Nanobody replacements against a bacterial Ni/Fe hydrogenase target

The target is a bacterial protein listed as a Ni/Fe hydrogenase, and the sequence may cover just one domain. Its site combines a strand, neighbouring helices and loops, with acidic side chains beside hydrophobic ones.

Target sequence: MNLPPTLIIGIGNPSRGDDALGPRCIERLEAMALPGVELLTDFQLQVEYALDLQGREQVIFIDAAASGPEPFLYGPVAAMEDVSYSSHALSPGALLHAYQKLYGEPPPACVMAIRGYGFELGEGLTEQAAGNLEAALAALTETMGCGSASGRQSS

Starting nanobody: QVQLAESGGGLVQAGGSLRLSCAASGRVFSGGAVGWFRQAPGKERDFVAGIRWSTGSTYYADSVKGRFTITRDNYKNTLYLQMDSLKPEDTAVYYCKGPAQSPGGTYYSPVWGQGTLVTVSS

In silico complex, binder last:
């Protein structure tokens, strides 16, 4: 089996309201059976996922955002140093930095940050977050590329 | 769905060695990175070592690099962690983590074992 050129990683806790946006997006993308795409989901980004970046043409990180543009922000992310000696949260930039230290230039990468509104334990997605999820899915399937700002910045 | 069972933990003196095993049942390990994490009492879970199952490529936390070796056995569907030059600060419950494939085989869900205790005495 050839390595799928696109890796999409959805991050979030499905039990914490709109923090489920990442995992729910992954479930929806799986149902679409997109060719050339591998899907991965976790509660939080883990440093060993640097191993999964190898050989990809592009990587897309999907996460919920508690603030920022509606319905989402979709744009490039670069390797950046962070406080990675802490085991708490690992950012997409920090993961790319870990890759860079091991293997050199990481694949092109972008973040789909879907705007959420409520993050309480035991809550489902808010209605507005569910709408933002639909908009994000449309953008992911239409744009299919890192580095494109898919119009939400200008609206 | 995959189930994970860790074994090989125990009490060992500083400078000693242990080998942990993580046997997977159900679907085999496939795609994605799998690995070992540890949690010391009162601390958050920390990454230890990872391996991409398909390629064998490895990644180690700085604190264990050169002392720990992660390996895999495709035939036994088993992940190993060889721990050498153990230190008291390696004392923790060690967890195996691996993805489970969806029915379509294109996405991974996190799967964790129950953990095995490693105690390193001075």
């Amino acid at each position: 089996m050839n390595l799928p050129p696109t890796l999409i990683i959805g991050i979030g806790n499905p039990s914490r309201g709109d923090d489920a946006l990442g995992p729910r997006c992954i479930e929806r993308l799986e149902a679409m059976a997109l060719p050339g795409v591998e899907l991965l989901t976790d509660f939080q980004l883990q440093v060993e996922y640097a191993l999964d970046l190898q050989g990809r043409e592009q990587v897309i990180f999907i996460d919920a955002a508690a603030s920022g543009p509606e319905p989402f922000l979709y744009g490039p992310v670069a390797a950046m140093e962070d406080v990675s000696y802490s085991s708490h949260a690992l950012s997409p930039g920090a993961l790319l930095h870990a890759y860079q230290k091991l293997y050199g230039e990481p694949p092109p990468a972008c973040v789909m940050a879907i705007r959420g509104y409520g993050f309480e334990l035991g809550e489902g997605l808010t209605e507005q977050a569910a709408g933002n999820l639909e908009a994000a899915l449309a953008a992911l399937t239409e744009t299919m590329g890192c580095g494109s700002a898919s119009g939400r910045q200008s609206s | 769905q995959v189930q994970l069972a860790e074994s090989g933990g125990g009490l060992v003196q500083a400078g000693g060695s242990l080998r942990l095993s993580c046997a997977a049942s159900g679907r085999v390990f496939s795609g994605g990175a799998v690995g070992w994490f540890r949690q010391a009492p009162g601390k958050e879970r920390d990454f230890v070592a990872g391996i991409r199952w398909s390629t064998g490529s490895t990644y180690y936390a700085d604190s264990v690099k050169g002392r720990f070796t992660i390996t895999r056995d495709n035939y036994k569907n088993t992940l190993y962690l060889q721990m050498d030059s153990l230190k008291p600060e390696d004392t923790a419950v060690y967890y195996c983590k691996g993805p489970a494939q969806s029915p379509g085989g294109t996405y991974y869900s996190p799967v964790w074992g129950q953990g095995t205790l490693v105690t390193v005495s001075s």

Numbering runs sequentially along each chain, without an antibody scheme. All structures and binding outcomes here are computed by a predictive model, not measured.

At the start, the nanobody's CDR3 loop lies along target residues E38 to D42, while CDR1, CDR2 and the framework meet the helix from V47 to D52. Each variant makes one replacement in the working design, the best so far, and is compared with it.

Variant S109E, in CDR3, shows a predicted loss in affinity. The serine only grazes target T41, and with glutamate the model cannot place the nanobody reliably. A negative charge may be unwelcome so near target D42. The starting sequence remains the working design.

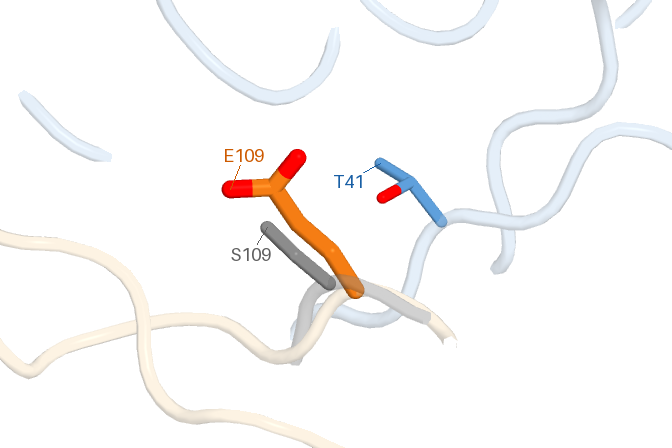
S109E beside target T41, with the old side chain gray, the new one orange and target residues blue. Each close-up shows one of several predicted models, with close polar atoms joined by dashes; the text follows the consensus of the predictions, so the two can differ.

With G32K, in CDR1, the binder is predicted to bind more avidly. Glycine hardly reaches target E38 and D52, whereas lysine rests against target L40, plausibly bringing useful bulk and positive charge to an acidic area. The pose also shifts. Binder K97 settles against target Q46, E48 and Y49 but gives up its salt bridge to D42. Binder S102 loses its hydrogen bond to target E30, and binder Y107 leaves target I26. G32K is carried forward into the working design.

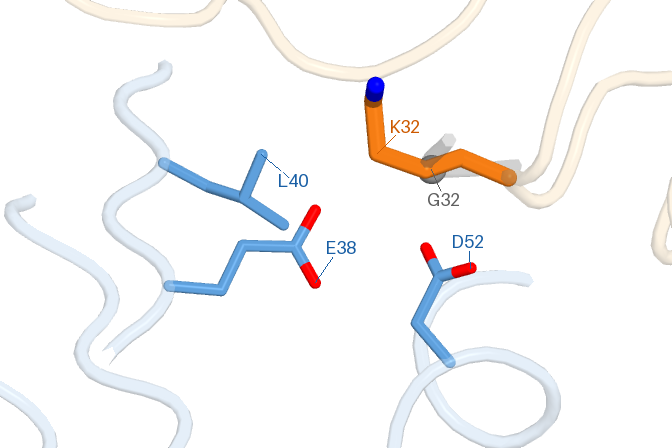
G32K with target E38, L40 and D52.

In this new background, the S109E variant is predicted to bind far less strongly than the working design. The serine now lies against target F43, and glutamate again leaves no dependable binding mode. Both results suggest that this spot suits a small, neutral residue better than a longer acid.

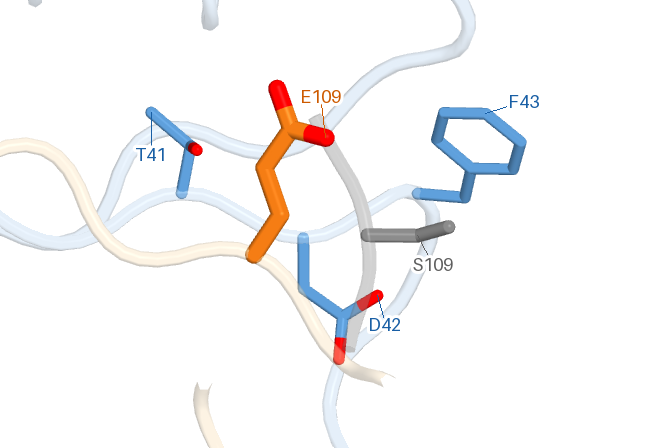
S109E laid onto the earlier design's pose, with target T41, D42 and F43.

In the computational screen, I51A in CDR2 is predicted to weaken binding greatly. The isoleucine only brushes target L51, so direct contact explains little of why the alanine variant has no reliable placement. Its bulk may instead support the nanobody's fold beneath CDR2.

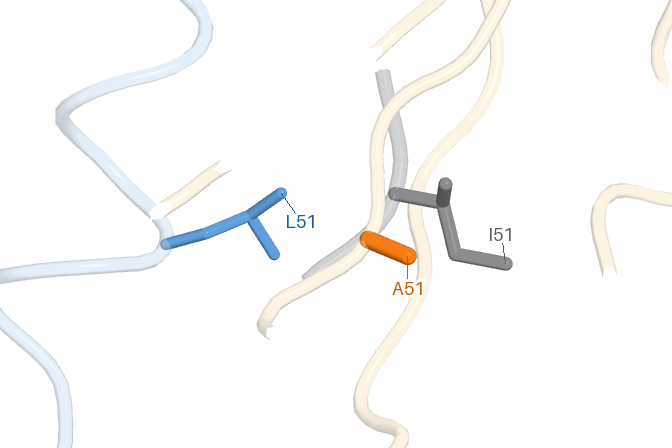
I51A with target L51.

For the Y59S variant, also in CDR2, the predicted strength of binding shrinks sharply. The tyrosine covers a hydrophobic patch of target V47, L51, A98 and L102. Serine is probably too small and polar to do the same, and the modelled complex becomes uncertain.

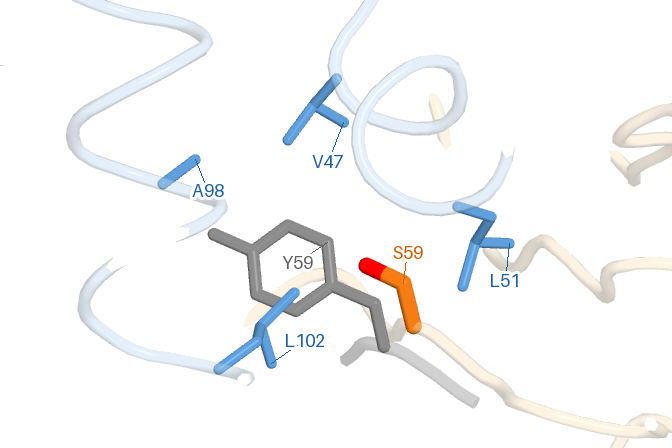
Y59S with target V47, L51, A98 and L102.

Against the target, P103S in CDR3 makes for a worse predicted binder. The proline nestles against target I26, E30 and L39, while the serine variant has no convincing fit. Proline offers both a nonpolar ring and a stiff backbone, and losing either could matter.

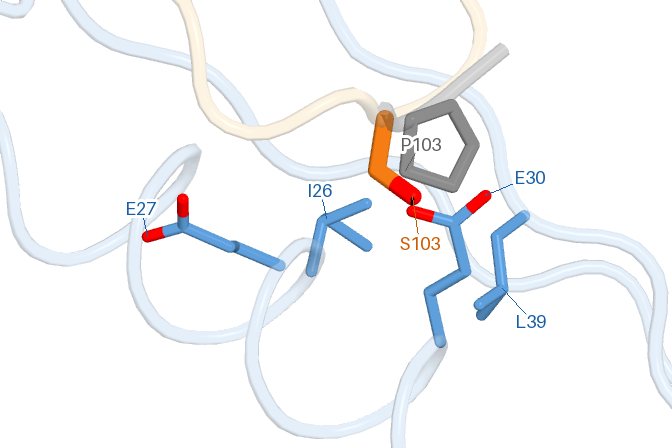
P103S with target I26, E27, E30 and L39.

Variant Y108H, in CDR3, gives a computed loss in affinity. The tyrosine lies against target P14, P23 and E27, hydrogen bonds to R24 and E27, and bonds through its backbone to T41. Histidine merely skims target L39, L40 and T41, perhaps because it is shorter and lacks the hydroxyl. The pose shifts, bringing binder K32 against target E38 and restoring binder K97's salt bridge to target D42. However, K97 loses close contact with target Q46 and E48, and binder Y59 leaves target A98.

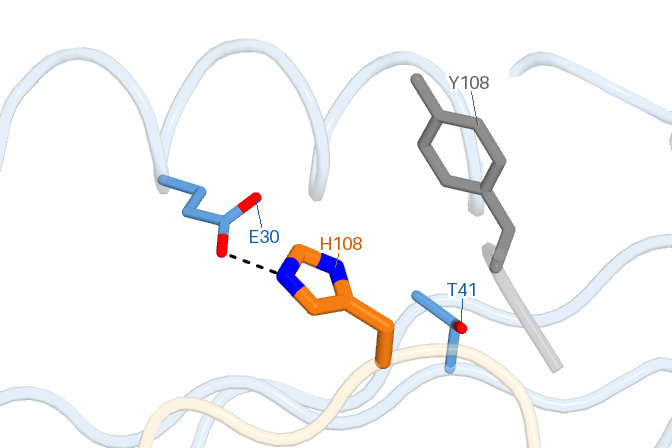
Y108H with target E30 and T41, the old binder laid onto the new pose.

With S57Y, in CDR2, the binder is expected to bind far less avidly. The serine lightly touches target L51, Q54 and Y103, and with tyrosine the model finds no trustworthy arrangement. What looks like room for more contact may be too tight for an aromatic ring.

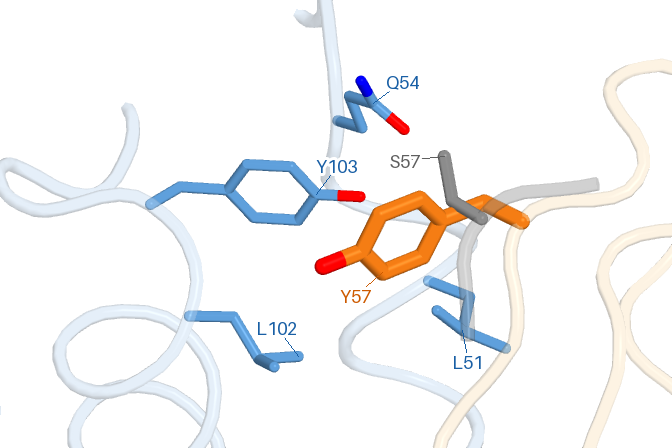
S57Y with target L51, Q54, L102 and Y103.

The Q101M variant, in CDR3, seems from the prediction to bind less strongly than the working design. The glutamine's backbone hydrogen bonds to that of target T41, whereas methionine keeps no consistent contact. Methionine has the same backbone groups, so the effect is probably indirect, through loop shape. Binder K32, K97 and Y107 gain contacts with target E38, D42 and T41 respectively, but binder K97 again slips from target Q46 and E48, and binder Y59 from target A98.

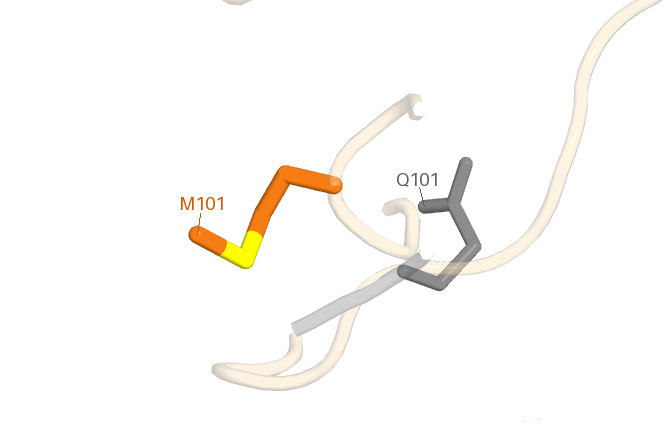
Q101M, with the old binder laid onto the new pose.

The screen predicts that A33P, in CDR1, weakens binding severely. The alanine fits against target E48 and L51, and its backbone hydrogen bonds to target D52. Proline has no backbone NH to donate and restricts the chain's shape, which may be why no credible complex emerges.

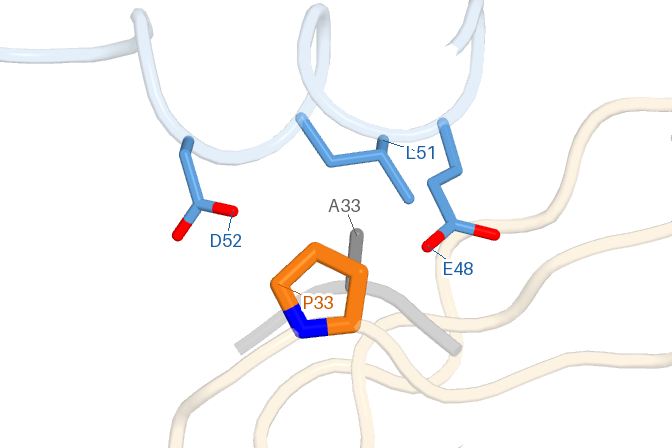
A33P with target E48, L51 and D52.

For the Y59P variant, in CDR2, computed binding strength falls steeply. The tyrosine's cover over target V47, L51, A98 and L102 gives way to an uncertain placement. Proline is nonpolar but short, and may distort the backbone. Together with the serine result, this suggests that the patch needs a large side chain.

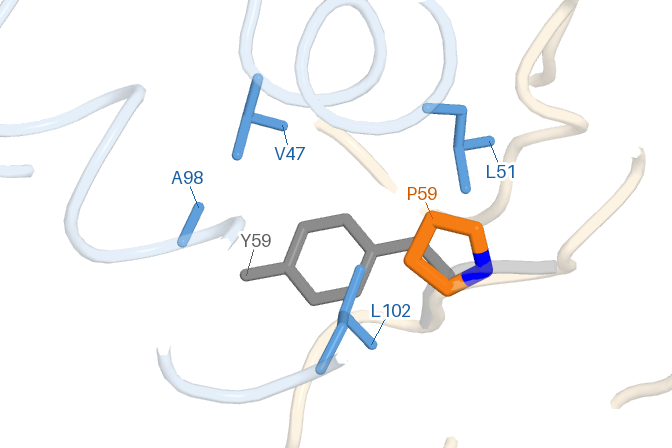
Y59P laid onto the earlier design's pose, with target V47, L51, A98 and L102.

R52Y, in CDR2, makes for a much worse binder in the model. The arginine lies along target L51 and hydrogen bonds to the backbone of L51 and Q54. Tyrosine would remove a like charge near target R56, yet the variant cannot be placed with confidence. Arginine's flexible reach and hydrogen bond donors probably outweigh that repulsion.

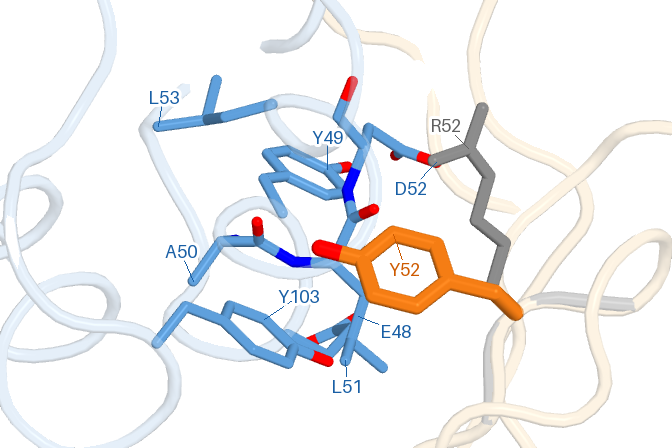
R52Y laid onto the earlier design's pose, with target E48 through L53 and Y103.

Variant P110L, in CDR3, shows a large predicted loss in affinity. The proline sits against target D42, and leucine leaves the binding mode unresolved. The larger side chain may crowd this spot, or the loop may need proline's rigidity.

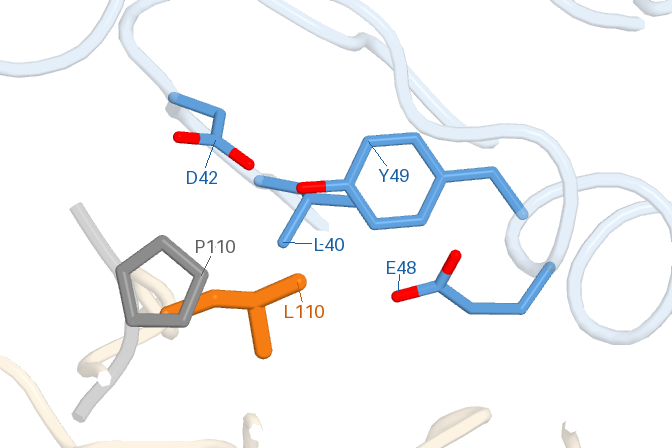
P110L with target L40, D42, E48 and Y49.

With S102L, in CDR3, the modelled binder holds the target less avidly. The serine just grazes target L39 and L40, and leucine finds no lasting contact. The pose shifts, and binder K32, K97 and Y107 gain contacts with target E38, D42 and I26 respectively. As with Y108H and Q101M, though, binder K97 loses its close fit against target Q46 and E48, and here Y49 too. That recurring loss may contribute to all three outcomes.

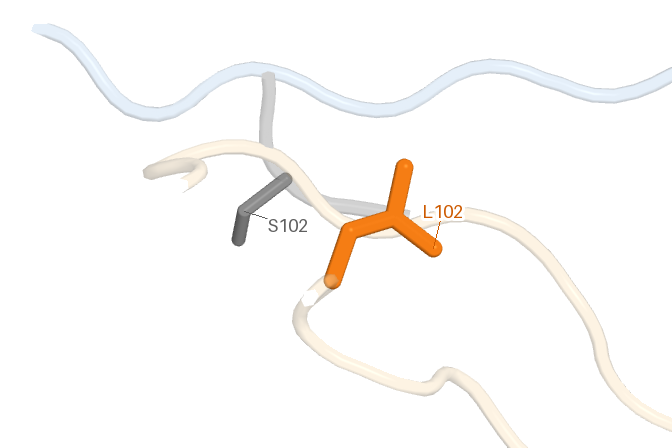
S102L, with the old binder laid onto the new pose.

The Y107R variant, in CDR3, is predicted to bind far more strongly than the working design. Neither the tyrosine in that design nor the new arginine touches the target consistently, so the contacts do not explain the gain. Longer-range attraction to the acidic site is one possibility, and a change in the loop's preferred shape is another. Y107R is kept.

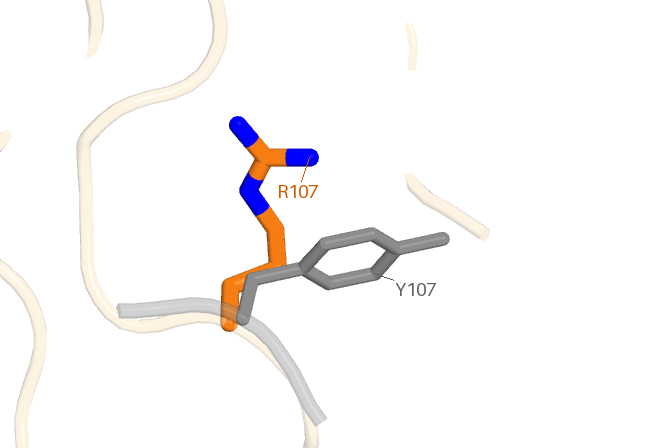
The Y107R replacement in the nanobody.

The best design overall carries G32K and Y107R. It is predicted to bind far better than the start, with moderate confidence in the modelled interface.

Final nanobody: QVQLAESGGGLVQAGGSLRLSCAASGRVFSGKAVGWFRQAPGKERDFVAGIRWSTGSTYYADSVKGRFTITRDNYKNTLYLQMDSLKPEDTAVYYCKGPAQSPGGTRYSPVWGQGTLVTVSS

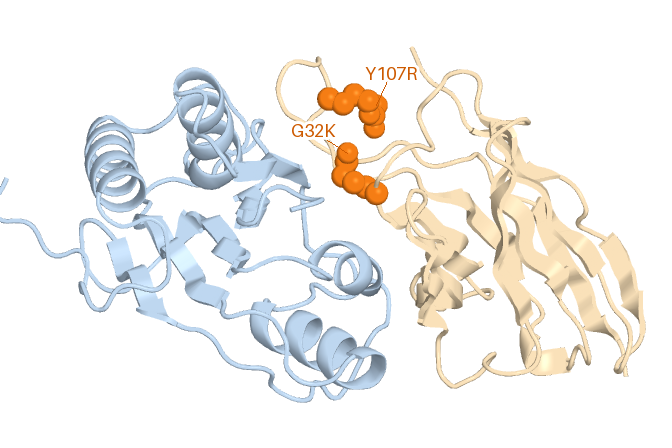
The final complex, with the target pale blue, the binder pale orange and side chains that differ from the start as orange spheres.

For this target, the predictions favor positive charge at binder positions 32 and 107. In the final model, binder K32 forms a salt bridge with target E38, while R107 has no fixed partner. Binder K97 pairs with target E48, and framework residues F37 and F47 lie against the same region, though none of these was replaced.

Along the target's V47 to D52 helix, the predictions favor a large aromatic at binder position 59, arginine at 52 and alanine with its backbone NH at 33, plus a bulky I51 and a small S57. In CDR3 they favor tyrosine at 108 reaching target R24 and E27, prolines at 103 and 110, and small, neutral serine at 109. They argue against an acid at 109, proline at 33 or 59, a smaller side chain at 51, 59 or 108, and larger or more hydrophobic residues at 57, 101, 102 and 110.